Scientist: How does a nanobody grip a surface where hydrophobic and aromatic side chains lie among histidines and charged groups? It has to cover the greasy parts without leaving buried polar atoms short of partners. The target is the saccharopine dehydrogenase NADP binding domain-containing protein from Myroides pelagicus, possibly just one domain of it.

The target sequence is: MKDNILIIGGYDKVGRIISKHLTAAFAHKVIIAGRNFQKADALASELDHKAIAYSLDISNCTDIALLDKTKLVIMCIDQKDTAFAKLCIQKQVLYLDITANDLFIEQMALLDQEAIDN

The starting nanobody is: QVQLQESGGGLVQPGGSLRLSCAASGSVGIIANVGWYRQAPGKQREPVAISVDEDLMLYAEPVKGRFTISRDNAQNKVYLQMNSLKPEDTAVYYCWLTIIGEDRASWGQGTQVTVSS

Computed backbone of the complex, before any changes:
């Protein structure tokens, strides 16, 4: 069952806002991930561990099991290629890249995620 | 109010194995996430293994393939099987869990694991 929300780079400025709002709506199902585990863990602790911190490098992503259990990936960092996005599409993971659309990010944070999902 | 008690720590030689247990008692509701953190002297606490649910387990890179987290929700217990132990695994290991509807995670008091020849 795909239940989890994976937020790549979800501990920096804009990603923090998204992580906090989605964790409030989907407690225990938000995974805050990236190369800077310390920042992810600090945010998870700030959220009373209602979100999960995880170390993930998308340039070397081999976490197939994680994506098999993930319904939505929110990408908050710039990417050099499309390999990770293609993997998400291949695994039928909803994929949202927010690096160029601050207004959409704010609107998504205000909306109930269940109303957006299929 | 949930109380967590770890056990199973101790001294072990490199290459050895230990199994940590964490028993939850008190007003234990529906357990959501469970996990293990560790803290070595002079370092920040770091995650070791997290059971997101019964089907998804996440592990820190240094322990992948060597450690296995499991849970027994019927008995309110969490386990960490630690194989192929290395000196850098020396730390105090803390279990934690979250309960649906509660504001805070619950933490154990920690159990010492020492890997030394």
């Amino acid at each position: 069952m795909k239940d989890n929300i994976l937020i790549i780079g979800g501990y920096d400025k804009v990603g923090r806002i998204i992580s906090k709002h989605l964790t409030a709506a989907f407690a225990h199902k938000v995974i805050i991930a990236g190369r800077n585990f310390q920042k992810a863990d600090a945010l998870a602790s700030e959220l009373d561990h209602k979100a999960i911190a995880y170390s993930l490098d998308i340039s070397n992503c081999t976490d197939i099991a994680l994506l098999d259990k993930t319904k939505l990936v929110i990408m908050c960092i710039d990417q050099k290629d499309t390999a990770f996005a293609k993997l998400c599409i291949q695994k039928q993971v909803l994929y949202l890249d927010i690096t160029a659309n601050d207004l959409f990010i704010e609107q998504m944070a205000l909306l109930d995620q269940e109303a957006i999902d299929n | 109010q949930v109380q967590l008690q770890e056990s199973g720590g101790g001294l072990v030689q490199p290459g050895g194995s230990l199994r940590l247990s964490c028993a939850a008692s008190g007003s234990v509701g529906i357990i959501a996430n469970v996990g293990w953190y560790r803290q070595a002297p002079g370092k920040q606490r770091e995650p070791v293994a997290i059971s997101v649910d019964e089907d998804l387990m996440l592990y820190a890179e240094p322990v992948k393939g060597r450690f296995t987290i499991s849970r027994d929700n019927a008995q309110n217990k969490v386990y960490l099987q630690m194989n192929s132990l290395k000196p850098e695994d020396t730390a105090v290991y803390y279990c934690w869990l979250t309960i649906i509807g509660e504001d805070r995670a619950s933490w154990g008091q920690g159990t010492q694991v020492t890997v030394s020849s």

Colleague: All structures and binding outcomes here are computed predictions, not measurements. Each variant is built on the best design so far, which we call the reference, and compared with it. Edits are always in the binder.

Scientist: What does T98R do in CDR3?

Colleague: Computed binding goes down sharply. T98 hydrogen-bonds to target H28 and rests against both H28 and H49, whereas the arginine variant has no reliable placement. A long, positive side chain probably fits poorly where a small one sits between histidines.

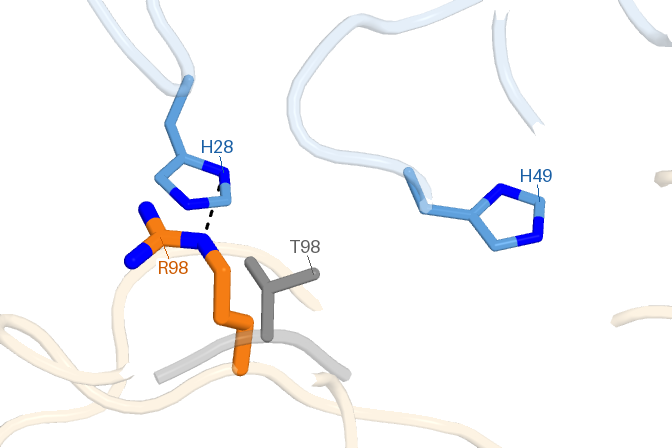
T98R is shown with target H28 and H49, with the old side chain gray, the new one orange and target residues blue. In every panel, a dashed line is a polar contact in that particular model; some don't hold up in repeat predictions, and the text doesn't count them.

Scientist: And L56P, in CDR2?

Colleague: It is expected to be a much weaker binder. L56 lies against target L66 and K69, and with proline no convincing complex emerges. Proline shortens the hydrophobic reach and restricts the backbone, and either effect could be responsible.

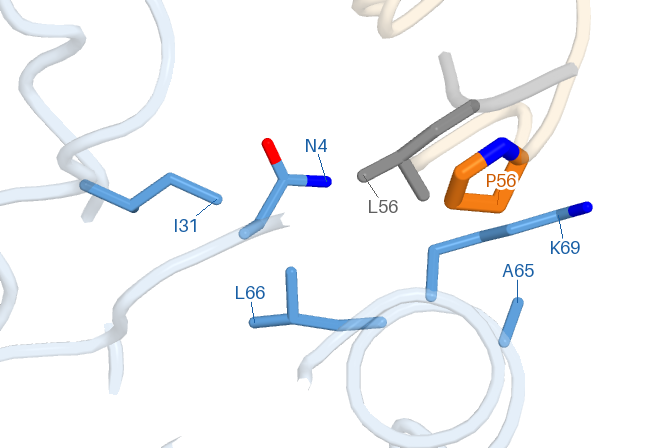
L56P is shown with target N4, I31, A65, L66 and K69.

Scientist: What about D103Y in CDR3?

Colleague: The modelled interface deteriorates severely. D103 only grazes target D48 and K50, yet tyrosine leaves the binding orientation uncertain. Such light contacts hardly explain the loss, though added bulk or the missing negative charge may matter.

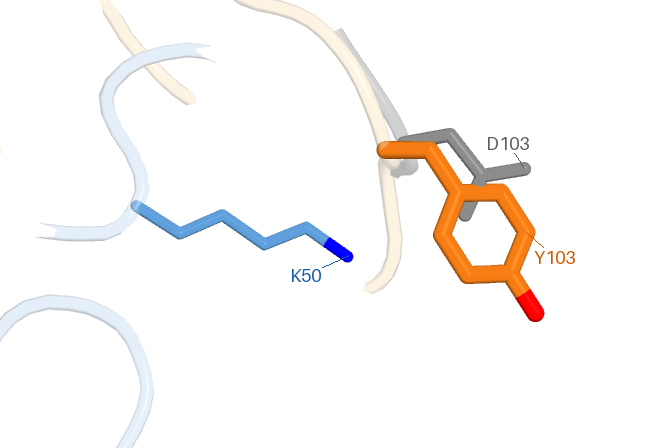
D103Y is laid onto the reference pose beside target K50.

Scientist: How does D53N in CDR2 fare?

Colleague: Computed binding is about unchanged, so the reference stays. The aspartate skims target N4, and the asparagine skims target H28. Binder D55 and L56 gain packing on target K69 and A65, respectively, while binder N33 loses its packing and backbone hydrogen bond with target H28. These shifts may cancel out.

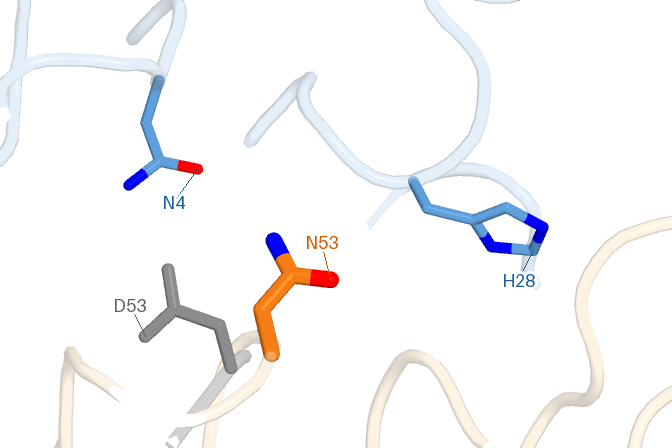
D53N is shown with target N4 and H28.

Scientist: Suppose L58G in CDR2 comes with I100A in CDR3?

Colleague: The pair is predicted to impair binding greatly. L58 sits against target I31 and Y54, while I100 just brushes target H28. With both trimmed, the binder finds no dependable position. Lost hydrophobic surface and glycine's flexibility are plausible causes, but neither edit can be blamed alone.

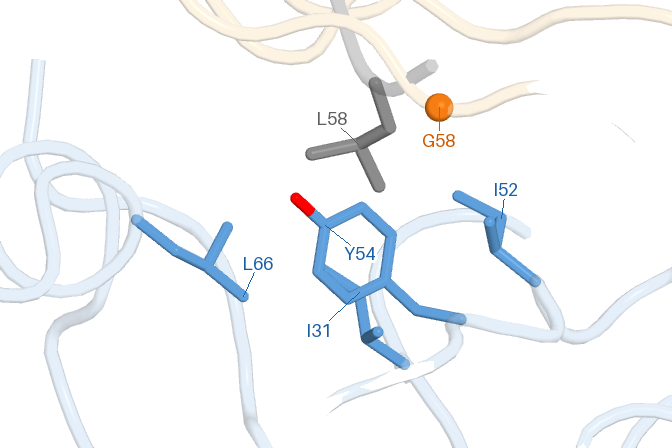
L58G is shown with target I31, I52, Y54 and L66.

Scientist: What happens with I50V in CDR2?

Colleague: The modelled interface improves, and this variant becomes the reference. Both side chains pack against target I52, so the contacts do not explain the gain. Valine keeps the branched, hydrophobic shape with one carbon fewer, which may let the surfaces settle together more easily.

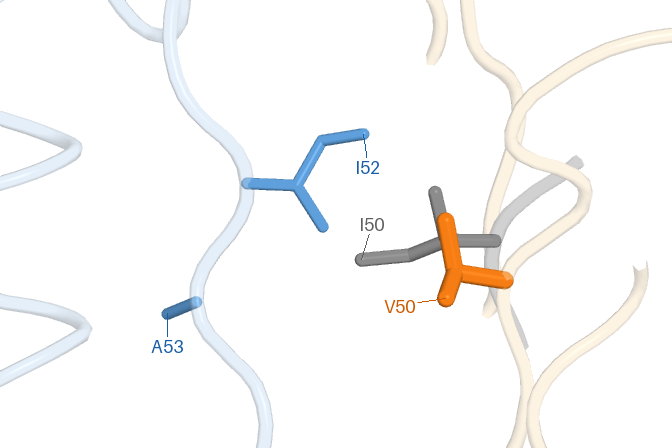
I50V is shown with target I52 and A53.

Scientist: And the same exchange in CDR3, I99V?

Colleague: Computed binding holds roughly level, and the edit is not kept. Either residue makes only glancing contact with target H28. A salt bridge appears between binder D103 and target K50 without an evident net benefit.

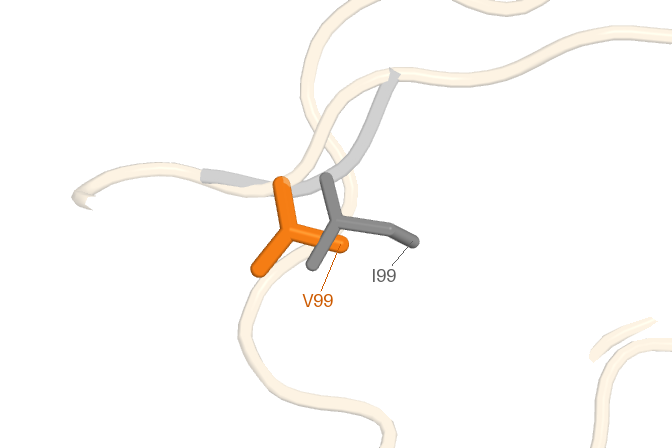
I99V is shown, with no target residue close enough to draw.

Scientist: Moving to CDR1, what does N33M do?

Colleague: It is predicted to diminish binding drastically. N33 hydrogen-bonds to the backbone and side chain of target H28 and packs against H28 and I52. The methionine variant cannot be placed with confidence, perhaps because its longer, nonpolar side chain offers no comparable hydrogen bonding.

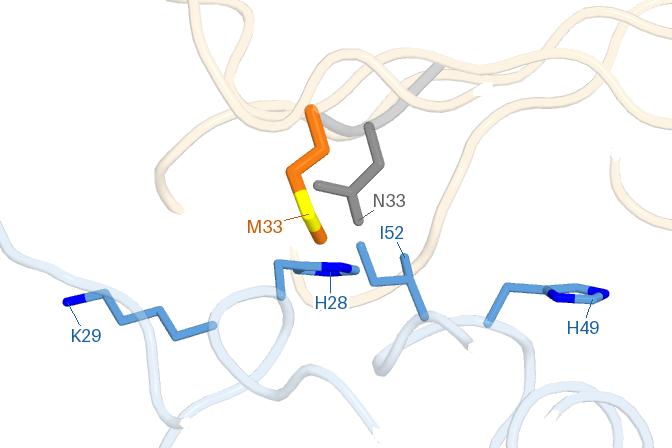
N33M is shown with target H28, K29, H49 and I52.

Scientist: How about D55P in CDR2 together with A105I in CDR3?

Colleague: That variant is expected to be a weaker binder. In the reference, D55 lightly touches target K69 and A105 rests on target H49. Neither replacement holds a steady contact, and the binder sits differently. Proline's rigidity or isoleucine's bulk could displace it, but their effects are not separated.

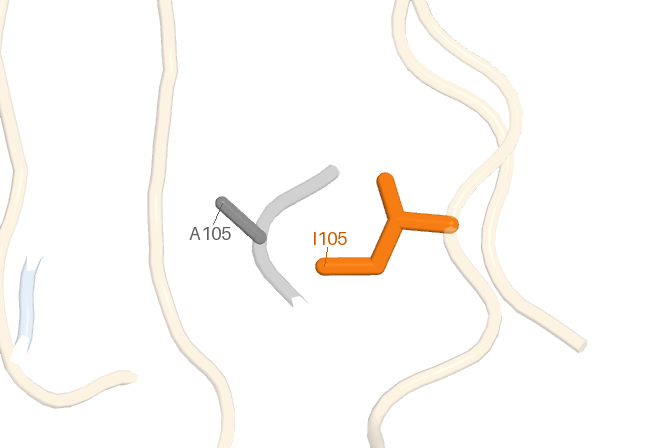
A105I is shown with the old binder laid onto the new pose and no target residue near enough to draw.

Scientist: What does N33D give in CDR1?

Colleague: The modelled interface is about as good as before, so the reference stands. Aspartate keeps the hydrogen bond to the target H28 side chain and the packing on target I52, but gives up the backbone bond and packing with H28. A small polar residue seems acceptable here even when charged.

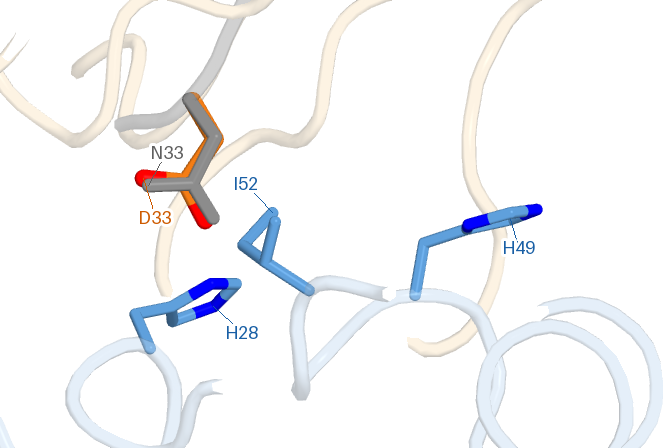
N33D is shown with target H28, H49 and I52.

Scientist: And D55E in CDR2 with D103P in CDR3?

Colleague: Computed binding goes down steeply. D55 barely reaches target K69, and D103 barely reaches target D48 and K50, yet the variant has no trustworthy bound arrangement. Proline might distort CDR3, although a contribution from the longer glutamate cannot be excluded.

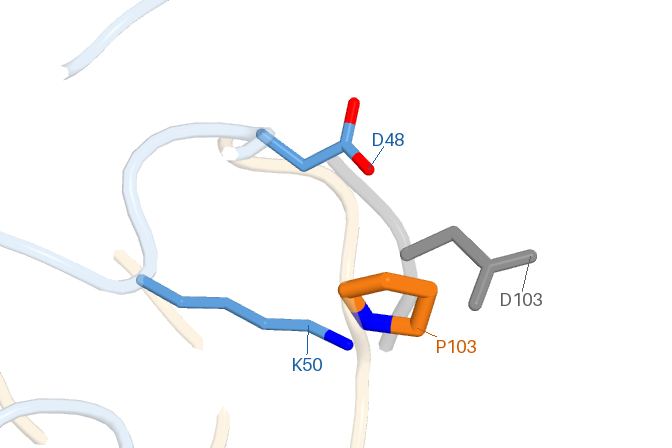
D103P is laid onto the reference pose near target D48 and K50.

Scientist: What about N33H in CDR1 with D103E in CDR3?

Colleague: Together they are predicted to improve binding, and both enter the reference. H33 retains a hydrogen bond to target H28 and packing on H28 and I52, though the bond to the H28 backbone goes. E103, like aspartate, only skirts target D48 and K50. Histidine's polar ring may suit this mixed patch, but neither edit can take sole credit.

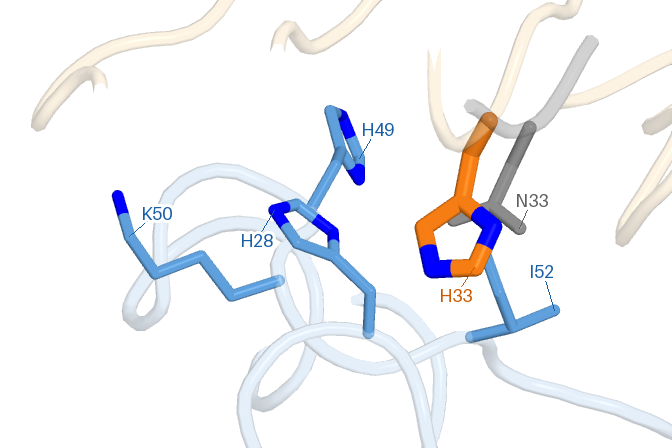
N33H is shown with target H28, H49, K50 and I52.

Scientist: How does I100L in CDR3 compare?

Colleague: Predicted binding hardly moves, and I100 stays. Leucine packs against target H28, which isoleucine only brushes. Meanwhile, binder W96 gains contact with target I52 as binder V52 loses it, so the packing seems mostly redistributed.

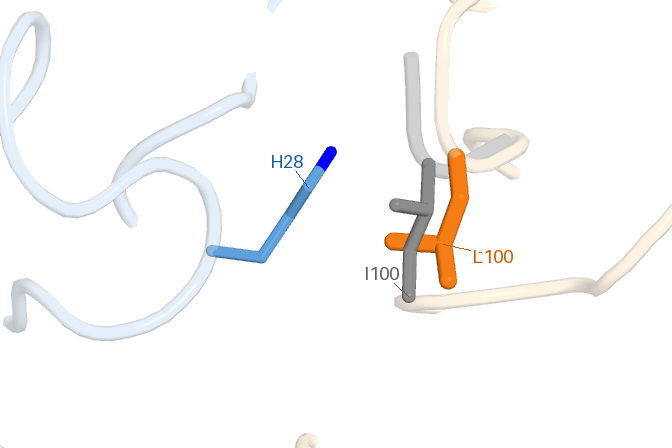
I100L is shown with target H28.

Scientist: What follows from H33L in CDR1?

Colleague: The modelled interface deteriorates badly. Histidine hydrogen-bonds to target H28 and lies against H28 and I52, while leucine yields no credible docking. With asparagine, aspartate and histidine accepted, and methionine and leucine disfavored, this position appears to need polarity.

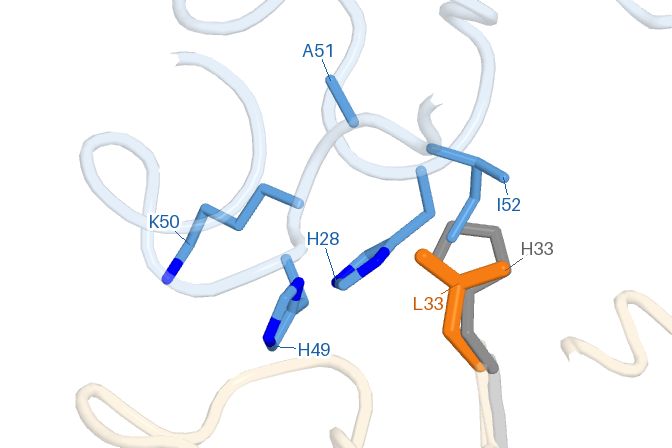
H33L is laid onto the reference pose among target H28, H49, K50, A51 and I52.

Scientist: And L58F in CDR2 combined with T98V in CDR3?

Colleague: Computed binding stays much the same, and neither edit is carried forward. Phenylalanine extends the contact from target Y54 to I31, I52 and L66 as well, and valine preserves threonine's packing on target H28 and H49. Binder D53 gains a salt bridge to target K69, but binder H33 loses its hydrogen bond to target H28. Broader packing need not bring a net gain, though one edit could be masking the other.

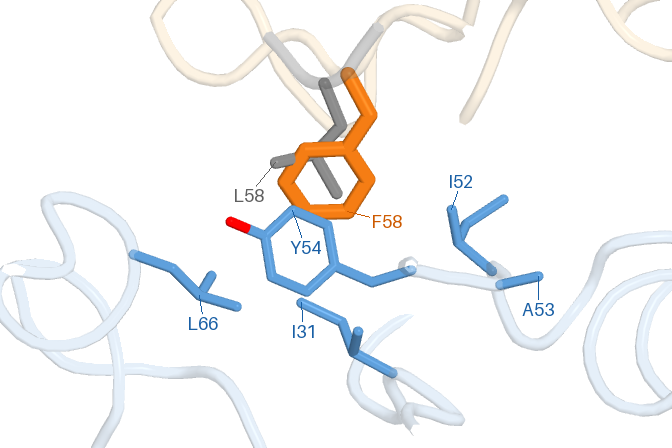
L58F is shown with target I31, I52, A53, Y54 and L66.

Scientist: What does L58D do in CDR2?

Colleague: It is predicted to boost binding greatly, making this the new reference. Aspartate keeps leucine's contact with target Y54, adds target F37, and hydrogen-bonds to the backbone and side chain of target S55. Satisfying polar groups that leucine cannot pair with probably helps. Elsewhere, binder Y37 gains a hydrogen bond to target H49, and binder P47 and V50 gain packing on target Q38 and F37, respectively. Binder H33 loses its hydrogen bond to target H28, so that particular bond seems dispensable.

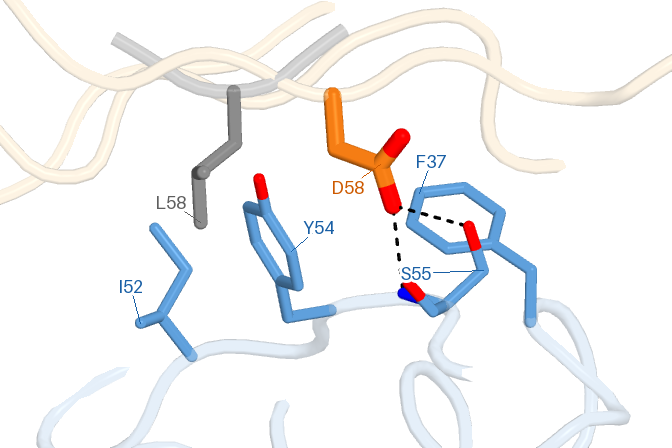
L58D is shown with target F37, I52, Y54 and S55.

Scientist: How about A32Y in CDR1?

Colleague: It is expected to be a far weaker binder. Alanine and tyrosine both rest on target H28, but binder T98 trades its hydrogen bond to that histidine for simple packing. The large ring may crowd the area, though this modest contact change does not fully explain the loss.

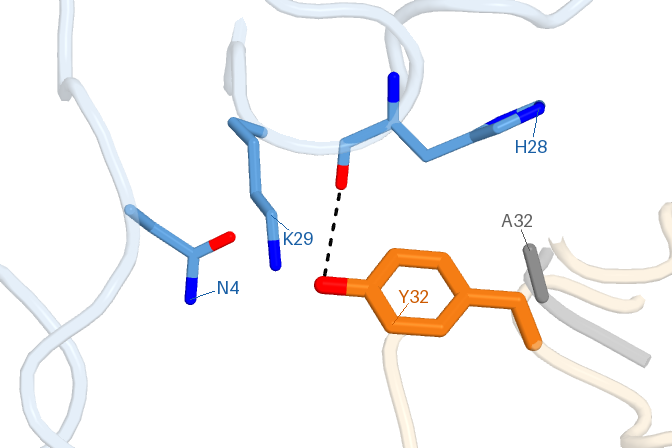
A32Y is shown with target N4, H28 and K29.

Scientist: And D58N in CDR2?

Colleague: Computed binding is essentially steady, and D58 remains. Asparagine keeps the packing on target Y54 and the hydrogen bond to the target S55 backbone. It loses target F37 and replaces the bond to the S55 side chain with packing, while binder V52 and T98 gain packing on target Y54 and H28, respectively. The backbone bond may therefore matter more than the negative charge.

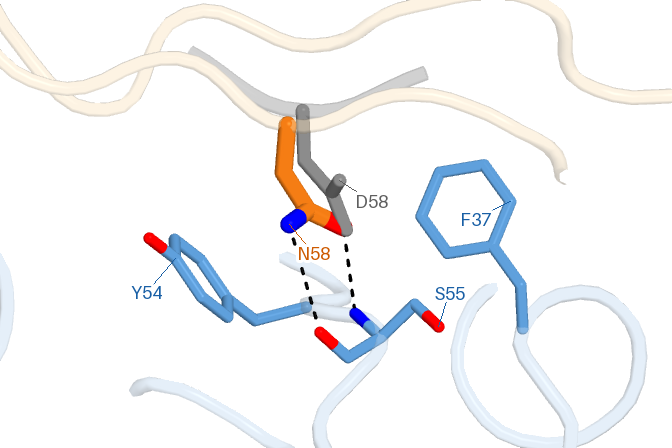
D58N is shown with target F37, Y54 and S55.

Scientist: What happens with V50I and D58L, which restore the starting CDR2?

Colleague: They are predicted to impair binding severely, so the reference is retained. Both positions lose target F37. I50 still meets target I52, and L58 meets target Y54 and L66, but the hydrogen bonds to target S55 vanish. The binder shifts, and its Y37 loses packing on target D41 and H49 and the hydrogen bond to H49. Gains elsewhere, including a salt bridge from binder K64 to target D63, evidently do not compensate. This agrees with the separate results for I50V and L58D.

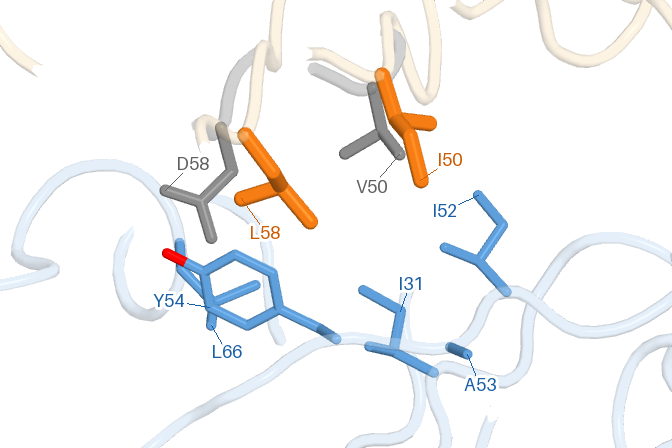
D58L and V50I are shown with target I31, I52, A53, Y54 and L66, with the old binder laid onto the new pose.

Scientist: Which design comes out best overall?

Colleague: The one carrying N33H, I50V, L58D and D103E. It is expected to be a much stronger binder than the start, and its interface is predicted with confidence.

Its sequence is: QVQLQESGGGLVQPGGSLRLSCAASGSVGIIAHVGWYRQAPGKQREPVAVSVDEDLMDYAEPVKGRFTISRDNAQNKVYLQMNSLKPEDTAVYYCWLTIIGEERASWGQGTQVTVSS

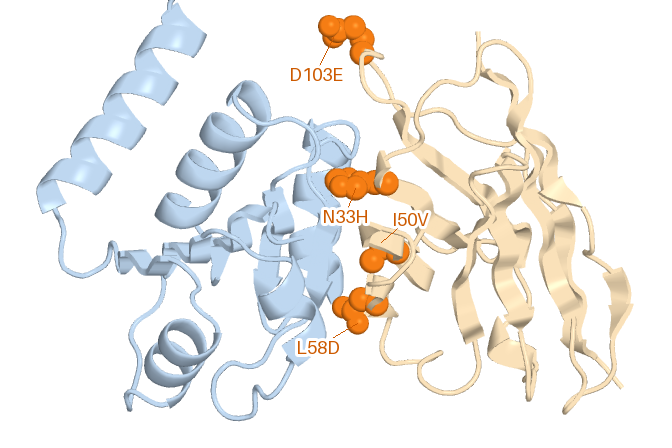
The whole final complex shows the target in pale blue, the binder in pale orange and side chains that differ from the start as orange spheres.

Scientist: So what does this target want from a binder?

Colleague: The predictions favor compact hydrophobic packing bordered by well-placed polar groups. Binder V50 and V52 cover target I52, with valine preferred to isoleucine at 50, and binder L56 lies across target Y54, A65, L66 and K69. Binder position 58 does best with aspartate or asparagine, which can hydrogen-bond to the target S55 backbone.

Around target H28 and H49, they favor a small residue at binder position 32, a polar one at 33 and a compact one such as threonine at 98. The binder's framework contributes too, with Y37 hydrogen-bonding to target D41 and H49, and P47 resting on target F37. Salt bridges join binder D53 and D55 to target K69, and binder R104 to target D48, although the charge at 53 appears optional.

The predictions argue against tyrosine at binder position 32 or 103, methionine or leucine at 33, proline at 56 and arginine at 98. Glycine at 58, alanine at 100, isoleucine at 105, glutamate at 55 and proline at 55 or 103 also warrant caution, though that evidence comes only from paired edits.